Nanobody mutations against a phage tail protein from Edwardsiella piscicida

The target is a phage tail protein from Edwardsiella piscicida: MLYKELLLKPNSSPITIDAFGQKVTIRRLTAMELMEYNNSIDAEKGNAQALSELGVNLFLSALVHRDGSKPSPKELPTAAQVLSCQAQADILQAVTDVQRHSYGTLEEAKKN

The starting nanobody, numbered sequentially along its chain: EVQLVESGGGLVQAGGSLRLSCVASGIKLRPSIMAWYRQPPGNERDWVATIFLKIISYADSVKGRFTVSRDNAKNTLYLQMNSLEPEDTATYYCWDQNNDIWGQGTLVTVSS

This is the structural model for those sequences.
């Protein structure tokens, strides 16, 4: 089997975390997905509403069912609903958990 | 005021292609989760595709035939529909998940 085929197989690596008092499953984001998120944070600097929406939507876009399948959009809350119902600290924690899982370093894994 | 306006629908033969547009005003598309839905005659709205940044998902029925994209400078969401089938006949809606706002829809009719 070619390295071209073997090295391009996606590995979502789903894990269960605690978010907003609930057990949820998240996938790893790809490096490109993370880079585009970081670029978008830079592009929206100074726009608190857009920055909050980006964070919540990064978390929502990382959610998967336990079998790794993606939830339908109707299964997810809106960013406005999350921002209205949840504390900023809990939102920050959820976004951070997605980022930490996606970077996946041995040092980051030991810290968690 | 948030407003979404779809366009590009029409009558097309099976095997043909159409590109739908959804122009947004009053919001920025970059931080939003956006989706396309469709409503076949006499049926409920079915999810078609979702996009947030570079994170894109498709319903199984349209994978490989439909492509969603976004132009942040024009604040416009697109749906490229190729290899159209009569079962794709529906009114197509864009949806802004962040604000739970729907456009008015654009009708696509695929004839055999």
């Amino acid at each position: 089997m070619l390295y071209k085929e073997l090295l391009l197989k996606p590995n979502s690596s789903p894990i269960t975390i605690d978010a907003f008092g609930q057990k949820v499953t998240i996938r790893r984001l790809t490096a490109m997905e993370l880079m585009e998120y970081n670029n978008s944070i830079d592009a929206e600097k100074g726009n608190a509403q857009a920055l909050s929406e980006l964070g919540v939507n990064l978390f929502l876009s990382a959610l998967v069912h336990r079998d790794g399948s993606k939830p339908s959009p109707k299964e997810l809350p809106t960013a406005a609903q999350v921002l209205s119902c949840q504390a900023q600290a809990d939102i920050l924690q959820a976004v951070t958990d997605v980022q930490r899982h996606s970077y996946g370093t041995l040092e980051e894994a030991k810290k968690n | 005021e948030v407003q979404l306006v779809e366009s590009g629908g029409g009558l097309v033969q099976a095997g043909g292609s159409l590109r739908l547009s959804c122009v947004a005003s009053g919001i920025k598309l970059r931080p939003s989760i956006m989706a396309w839905y469709r409503q076949p005659p006499g049926n409920e709205r079915d999810w078609v595709a979702t996009i947030f940044l570079k994170i894109i998902s498709y319903a199984d029925s349209v994978k490989g035939r439909f492509t969603v994209s976004r132009d942040n400078a024009k604040n416009t969401l697109y749906l490229q529909m190729n290899s159209l089938e009569p079962e794709d006949t529906a009114t197509y809606y864009c949806w802004d998940q962040n604000n739970d706002i729907w456009g008015q829809g654009t009708l696509v009719t695929v004839s055999s």

All structures and binding effects here are a prediction model's presumably reasonable guesses, and none is measured.

The first mutant is R30E/S32D/I33F, in CDR1. Binder Arg30 lies against target Ser40 and Ala43 and salt-bridges Glu44, while binder Ser32 grazes target Asn57 and binder Ile33 meets target Asn57 and Leu60. The change decreases predicted affinity. Binder Glu30 sits near target Glu36, and binder Pro31 loses its contacts. Trading a salt bridge for repulsion probably contributes.

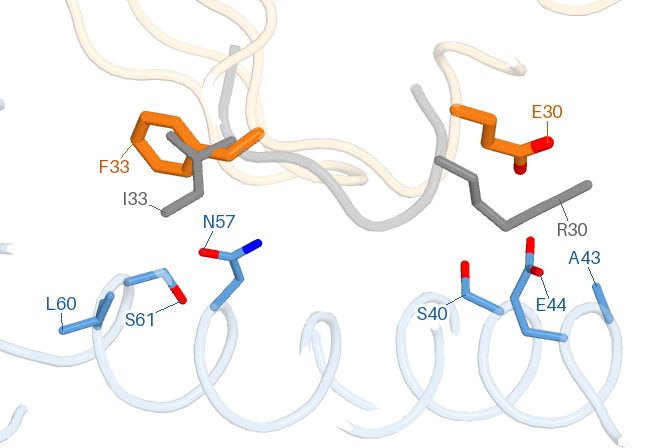
R30E and I33F, old side chains gray and new ones orange, with target residues including Glu44 and Asn57 in blue. Each close-up shows one of several predicted models, with close polar atoms joined by dashes; only those that persist from model to model count as bonds in the text.

L53F/I55F enlarges two CDR2 residues: Leu53, which touches target Glu36, Tyr37, Ser40 and Leu54, and Ile55, which touches target Glu33 and Ser61. Grafting it onto the parent sequence greatly loosens the modelled grip. No reliable pose emerges, perhaps because the rings are too bulky against these helices.

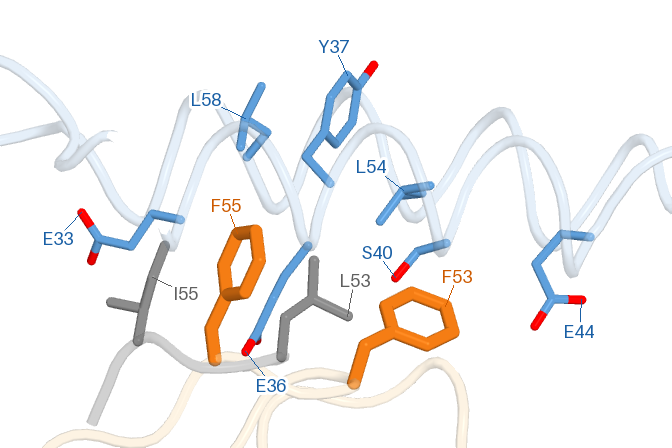
L53F and I55F with target Glu33, Glu36, Tyr37 and Leu54.

L53T/S57E changes the same leucine and binder Ser57, which hydrogen-bonds to target Lys70. Relative to the parent sequence, it is predicted to bind far worse. Its placement is uncertain, but threonine may offer too little nonpolar surface.

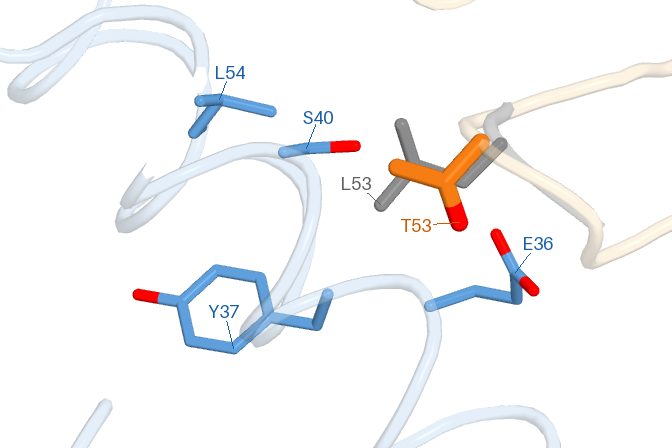
L53T with target Glu36, Tyr37, Ser40 and Leu54.

K28N/L53I alters that leucine and binder Lys28, which salt-bridges target Glu44. The pair seems favorable to predicted binding and joins the parent sequence. Binder Asn28 hydrogen-bonds to target Glu44, binder Ile53 rests on target Glu36 and Tyr37, and the binder's own Tyr37 reaches target Lys74. Isoleucine may fit by staying aliphatic without adding bulk, though neither mutation is isolated.

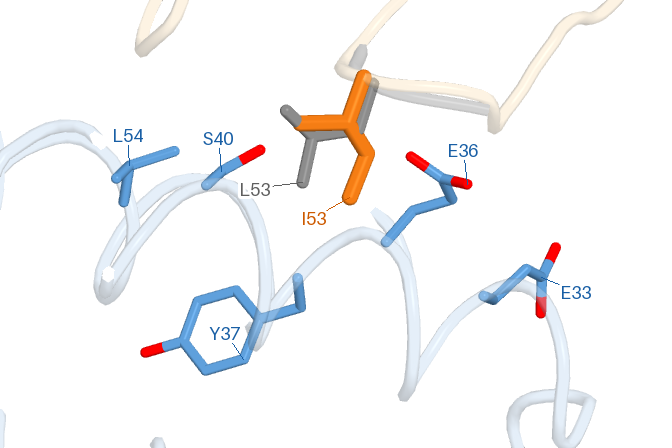
L53I with target Glu36, Tyr37, Ser40 and Leu54.

N28Y/I56S replaces binder Asn28, the partner of target Glu44, and binder Ile56, which brushes target Lys70. The computed effect is strongly unfavorable. Binder Tyr28 leans on that glutamate without a hydrogen bond, a loss that may outweigh a new salt bridge from binder Lys54 to target Glu36.

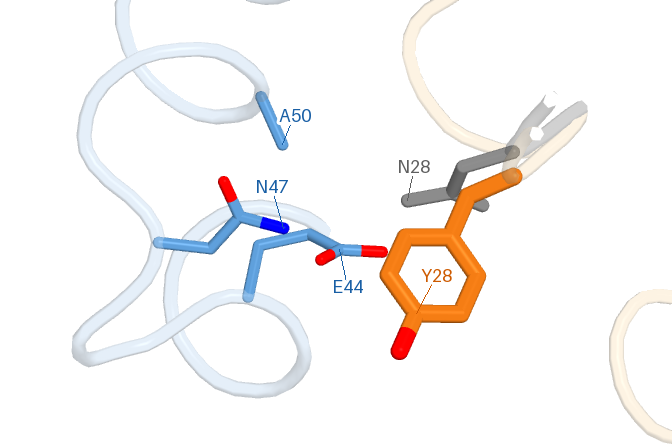
N28Y with target Glu44, Asn47 and Ala50.

S32R/Q97N changes binder Ser32, near target Asn57, and Gln97 in CDR3, which hydrogen-bonds to the backbone of target Pro77 and touches Thr78. The change increases predicted affinity and is carried forward. Binder Arg32 salt-bridges target Glu53, plausibly offsetting the fainter contacts of binder Asn97. Binder Asn98 trades its hydrogen bond to target Asn57 for one to the Ala80 backbone.

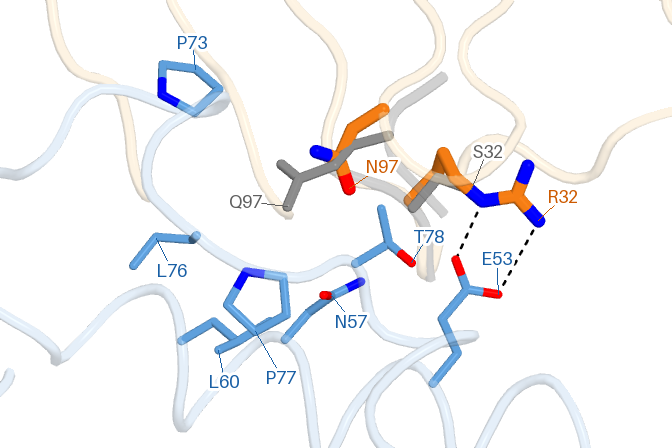
S32R and Q97N with target Glu53, Asn57, Pro77 and Thr78.

P31W/N98V replaces that Asn98 and binder Pro31, which nestles against target Ala50, Glu53 and Leu54 and makes a backbone hydrogen bond to Asn57. Adding it to the parent sequence greatly weakens the predicted grip. No dependable pose remains; tryptophan may not fit, and valine lacks a hydrogen-bonding side chain.

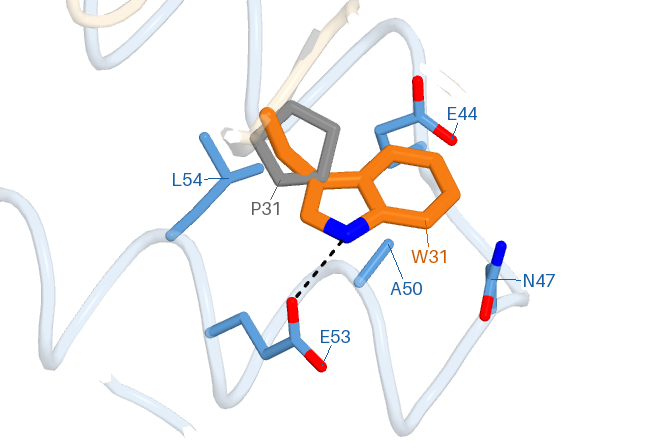
P31W with target Ala50, Glu53 and Leu54.

F52Y/N97S changes binder Phe52, which covers target Leu54, Asn57 and Leu58, and binder Asn97, which skims target Pro73 and Thr78. It is expected to bind worse than the parent sequence. Binder Tyr52 keeps the packing and adds hydrogen bonds to the target backbone, so the contacts do not explain the decline.

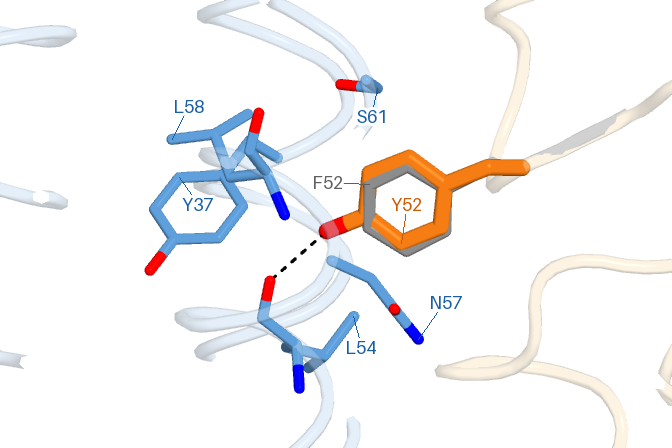
F52Y with target Leu54, Asn57, Leu58 and Ser61.

N28K/R32S/D100E reverts the binder's partners for target Glu44 and Glu53 and lengthens binder Asp100, which has no steady contact. It appears highly unfavorable to modelled binding. Binder Lys28 regains its salt bridge and binder Glu100 reaches target Thr78, but the bridge to target Glu53 and the bond to Ala80 vanish. Those losses may dominate.

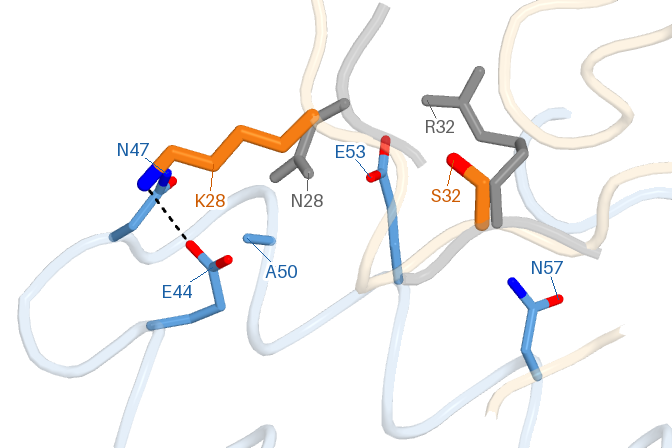
N28K and R32S with target Glu44, Glu53 and Asn57.

F52S/I55E puts polar groups at binder Phe52, over target Leu54 and Leu58, and binder Ile55, beside target Glu33. The predicted effect is very unfavorable, and the complex is poorly defined. Lost hydrophobic packing and repulsion between glutamates are both plausible causes.

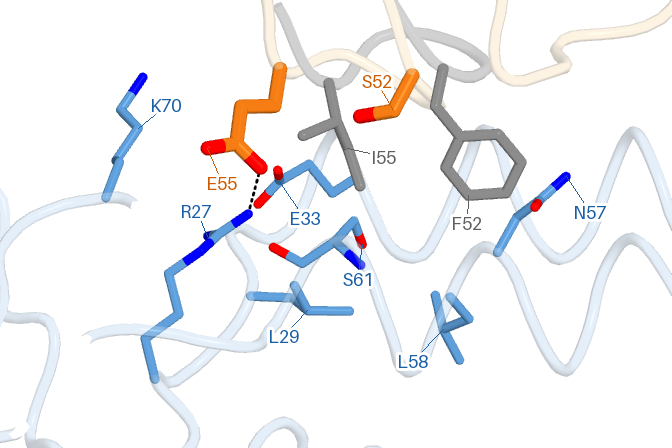
F52S and I55E with target Glu33, Asn57, Leu58 and Ser61.

P31H/I55K/N97Y changes binder residues next to target Leu54, Glu33 and Thr78, respectively. It sharply decreases predicted affinity. With no trustworthy pose, disrupted packing at binder positions 31 and 55 is only an inference.

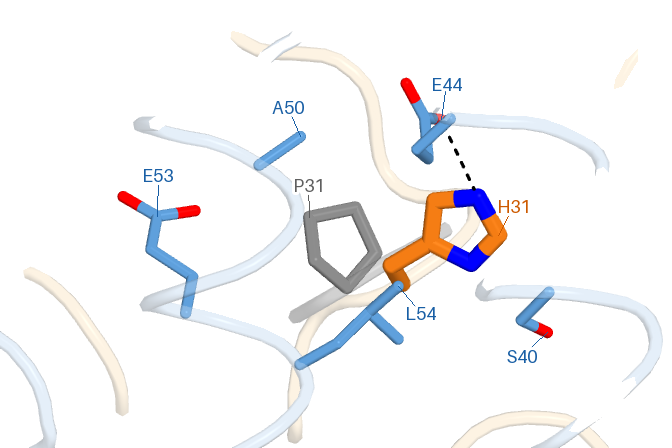
P31H with target Ala50, Glu53 and Leu54.

P31Q/K54R/N97Y changes the same proline and asparagine, plus binder Lys54, which lies on target Glu36. Grafted onto the parent sequence, it loosens the modelled grip severely and leaves the pose unsettled. Losing the proline is a possible cause, although N97Y is also shared with the previous mutant.

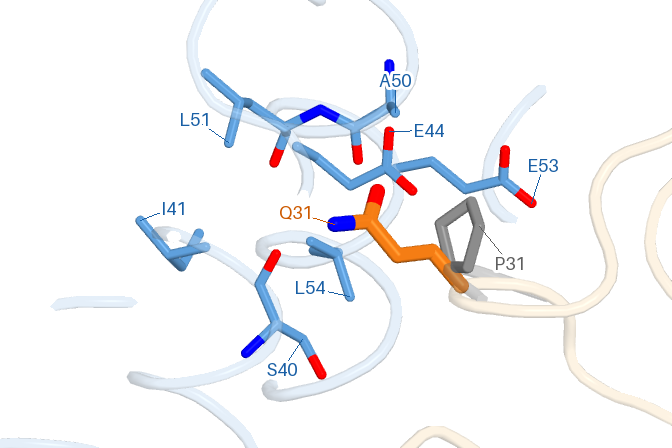
P31Q laid onto the earlier design's pose, with target Ala50, Glu53 and Leu54.

R32Y/T50V/K54E changes binder Arg32, Thr50 and Lys54, which contact target Glu53, Pro73 and Glu36, respectively. It is predicted to bind far worse than the parent sequence. No clear pose results, but removing two positive charges and adding a negative one probably suits this acidic surface poorly.

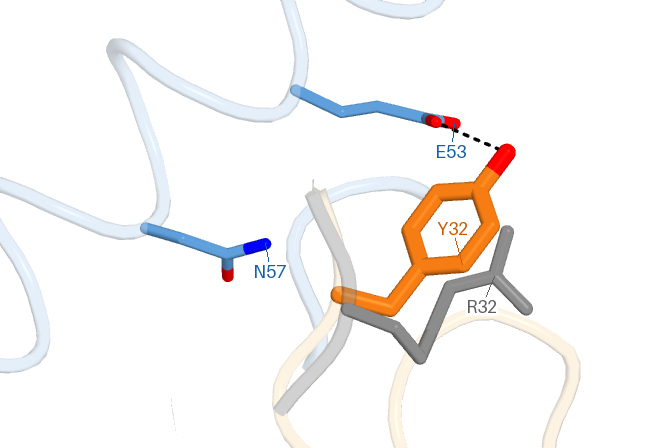
R32Y with target Glu53 and Asn57.

I33N/I56T/S57D replaces binder Ile33, against target Asn57, binder Ile56, now without steady contact, and binder Ser57, hydrogen-bonded to target Lys70. The combination seems favorable to predicted binding and joins the parent sequence. Binder Asn33 and Asp57 make only faint contact, but binder Thr56 gains a backbone hydrogen bond to target Lys70 and binder Asn98 settles against target Ala80. The aspartate's charge may also complement that lysine, though the contributions cannot be separated.

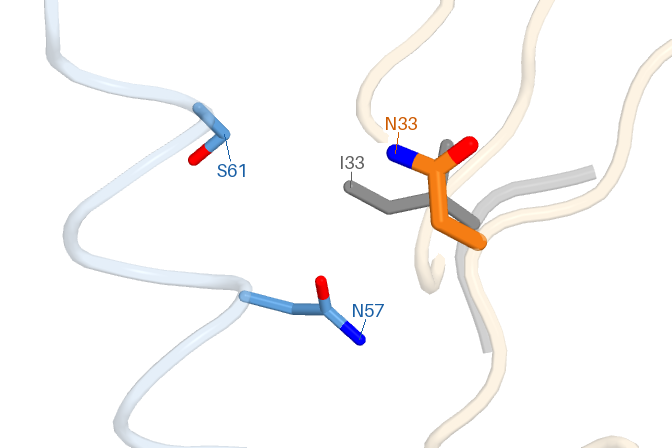
I33N with target Asn57 and Ser61.

P31E/I55K puts charges at binder Pro31, against target Ala50, Glu53 and Leu54, and binder Ile55, against target Glu33 and Ser61. The computed effect is strongly unfavorable, with no reliable placement. Both sites may need nonpolar packing, and the new glutamate could repel target Glu53.

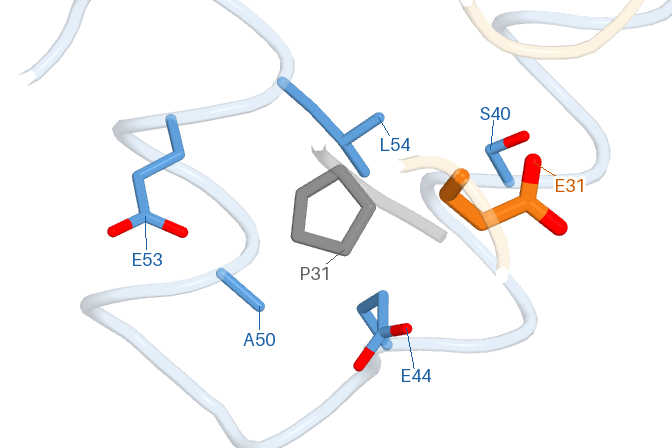
P31E with target Ala50, Glu53 and Leu54.

R30K/F52Y changes binder Arg30, bridged to target Glu44, and binder Phe52, on target Leu54, Asn57 and Leu58. The change greatly lowers predicted affinity and leaves the pose uncertain. The earlier F52Y mutant keeps a pose, hinting that lysine replaces arginine poorly, although the parent sequences differ.

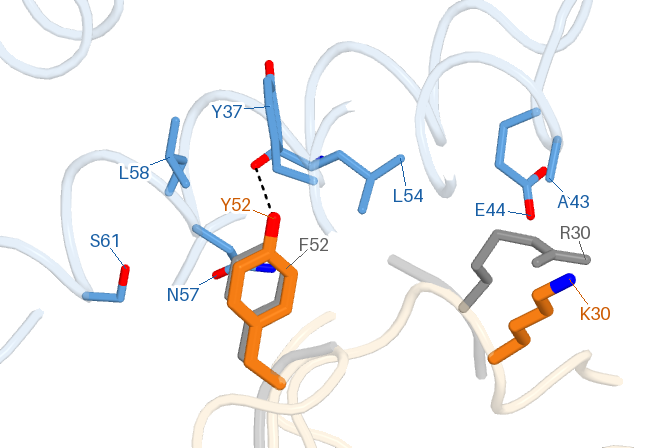
R30K and F52Y with target Ala43, Glu44, Leu54 and Leu58.

R30G/F52N/K54E alters those two sites and binder Lys54, now salt-bridged to target Glu36. Placing it in the parent sequence greatly loosens the predicted grip. No convincing complex forms, probably because two salt bridges and an aromatic contact are removed together.

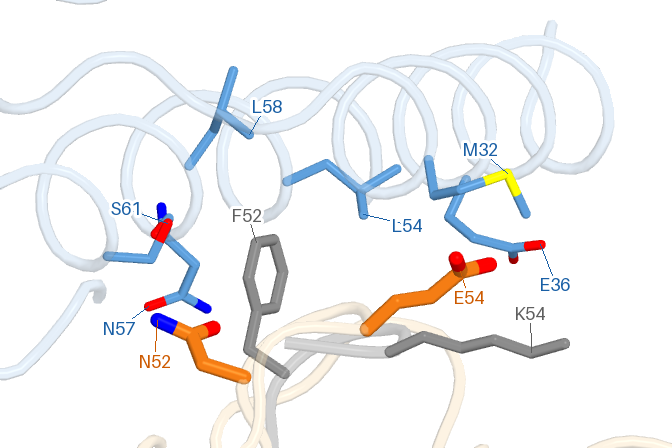
F52N and K54E laid onto the earlier design's pose, with target Glu36, Leu54 and Leu58.

P31T/N33I/K54A changes binder Pro31, on target Ala50, Glu53 and Leu54, binder Asn33, grazing target Asn57, and binder Lys54, paired with target Glu36. Relative to the parent sequence, it is expected to bind worse. Binder Thr31 keeps most of the proline's contacts and hydrogen-bonds to target Glu53, and binder Ile33 rests on target Asn57. Binder Ala54 cannot form the salt bridge, however, and binder Arg32 and Asn98 lose packing, which may explain the drop.

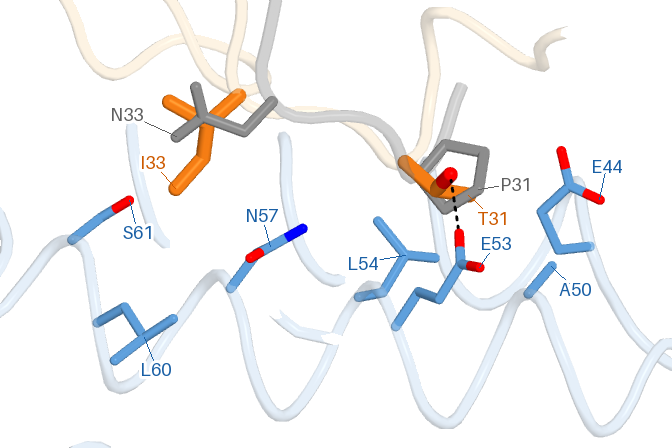
P31T and N33I with target Ala50, Glu53, Leu54 and Asn57.

The best design carries K28N/S32R/I33N/L53I/I56T/S57D/Q97N. It has a confidently modelled interface and is predicted to bind far better than the start: EVQLVESGGGLVQAGGSLRLSCVASGINLRPRNMAWYRQPPGNERDWVATIFIKITDYADSVKGRFTVSRDNAKNTLYLQMNSLEPEDTATYYCWDNNNDIWGQGTLVTVSS

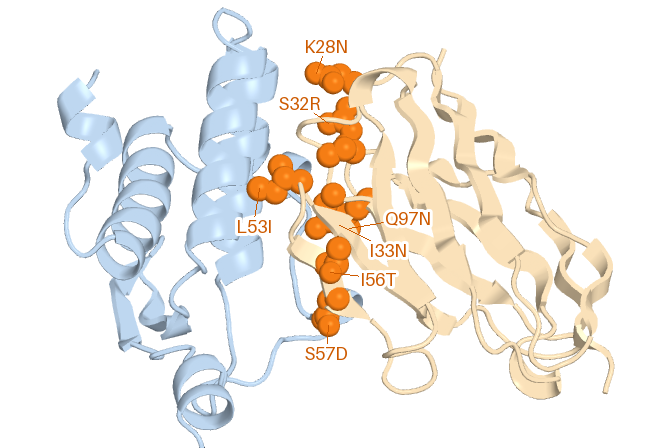
The final complex, target pale blue and binder pale orange, with side chains that differ from the start as orange spheres.

The predictions favor a binder whose CDR1 and CDR2 combine nonpolar packing with positive charge. Binder Pro31, Phe52, Ile53 and Ile55 lie against the target helices, while binder Arg30, Arg32 and Lys54 pair with target Glu44, Glu53 and Glu36, respectively. Small polar residues suit the remaining sites: binder Asn28, Thr56 and Asn98 hydrogen-bond to target Glu44, Lys70 and Ala80. Since mutations always come in groups, each preference is an inference. The predictions disfavor replacing binder Pro31 or Phe52, aromatic rings at binder positions 28, 53 and 55, either charge at 55, and acidic side chains facing the target's glutamates.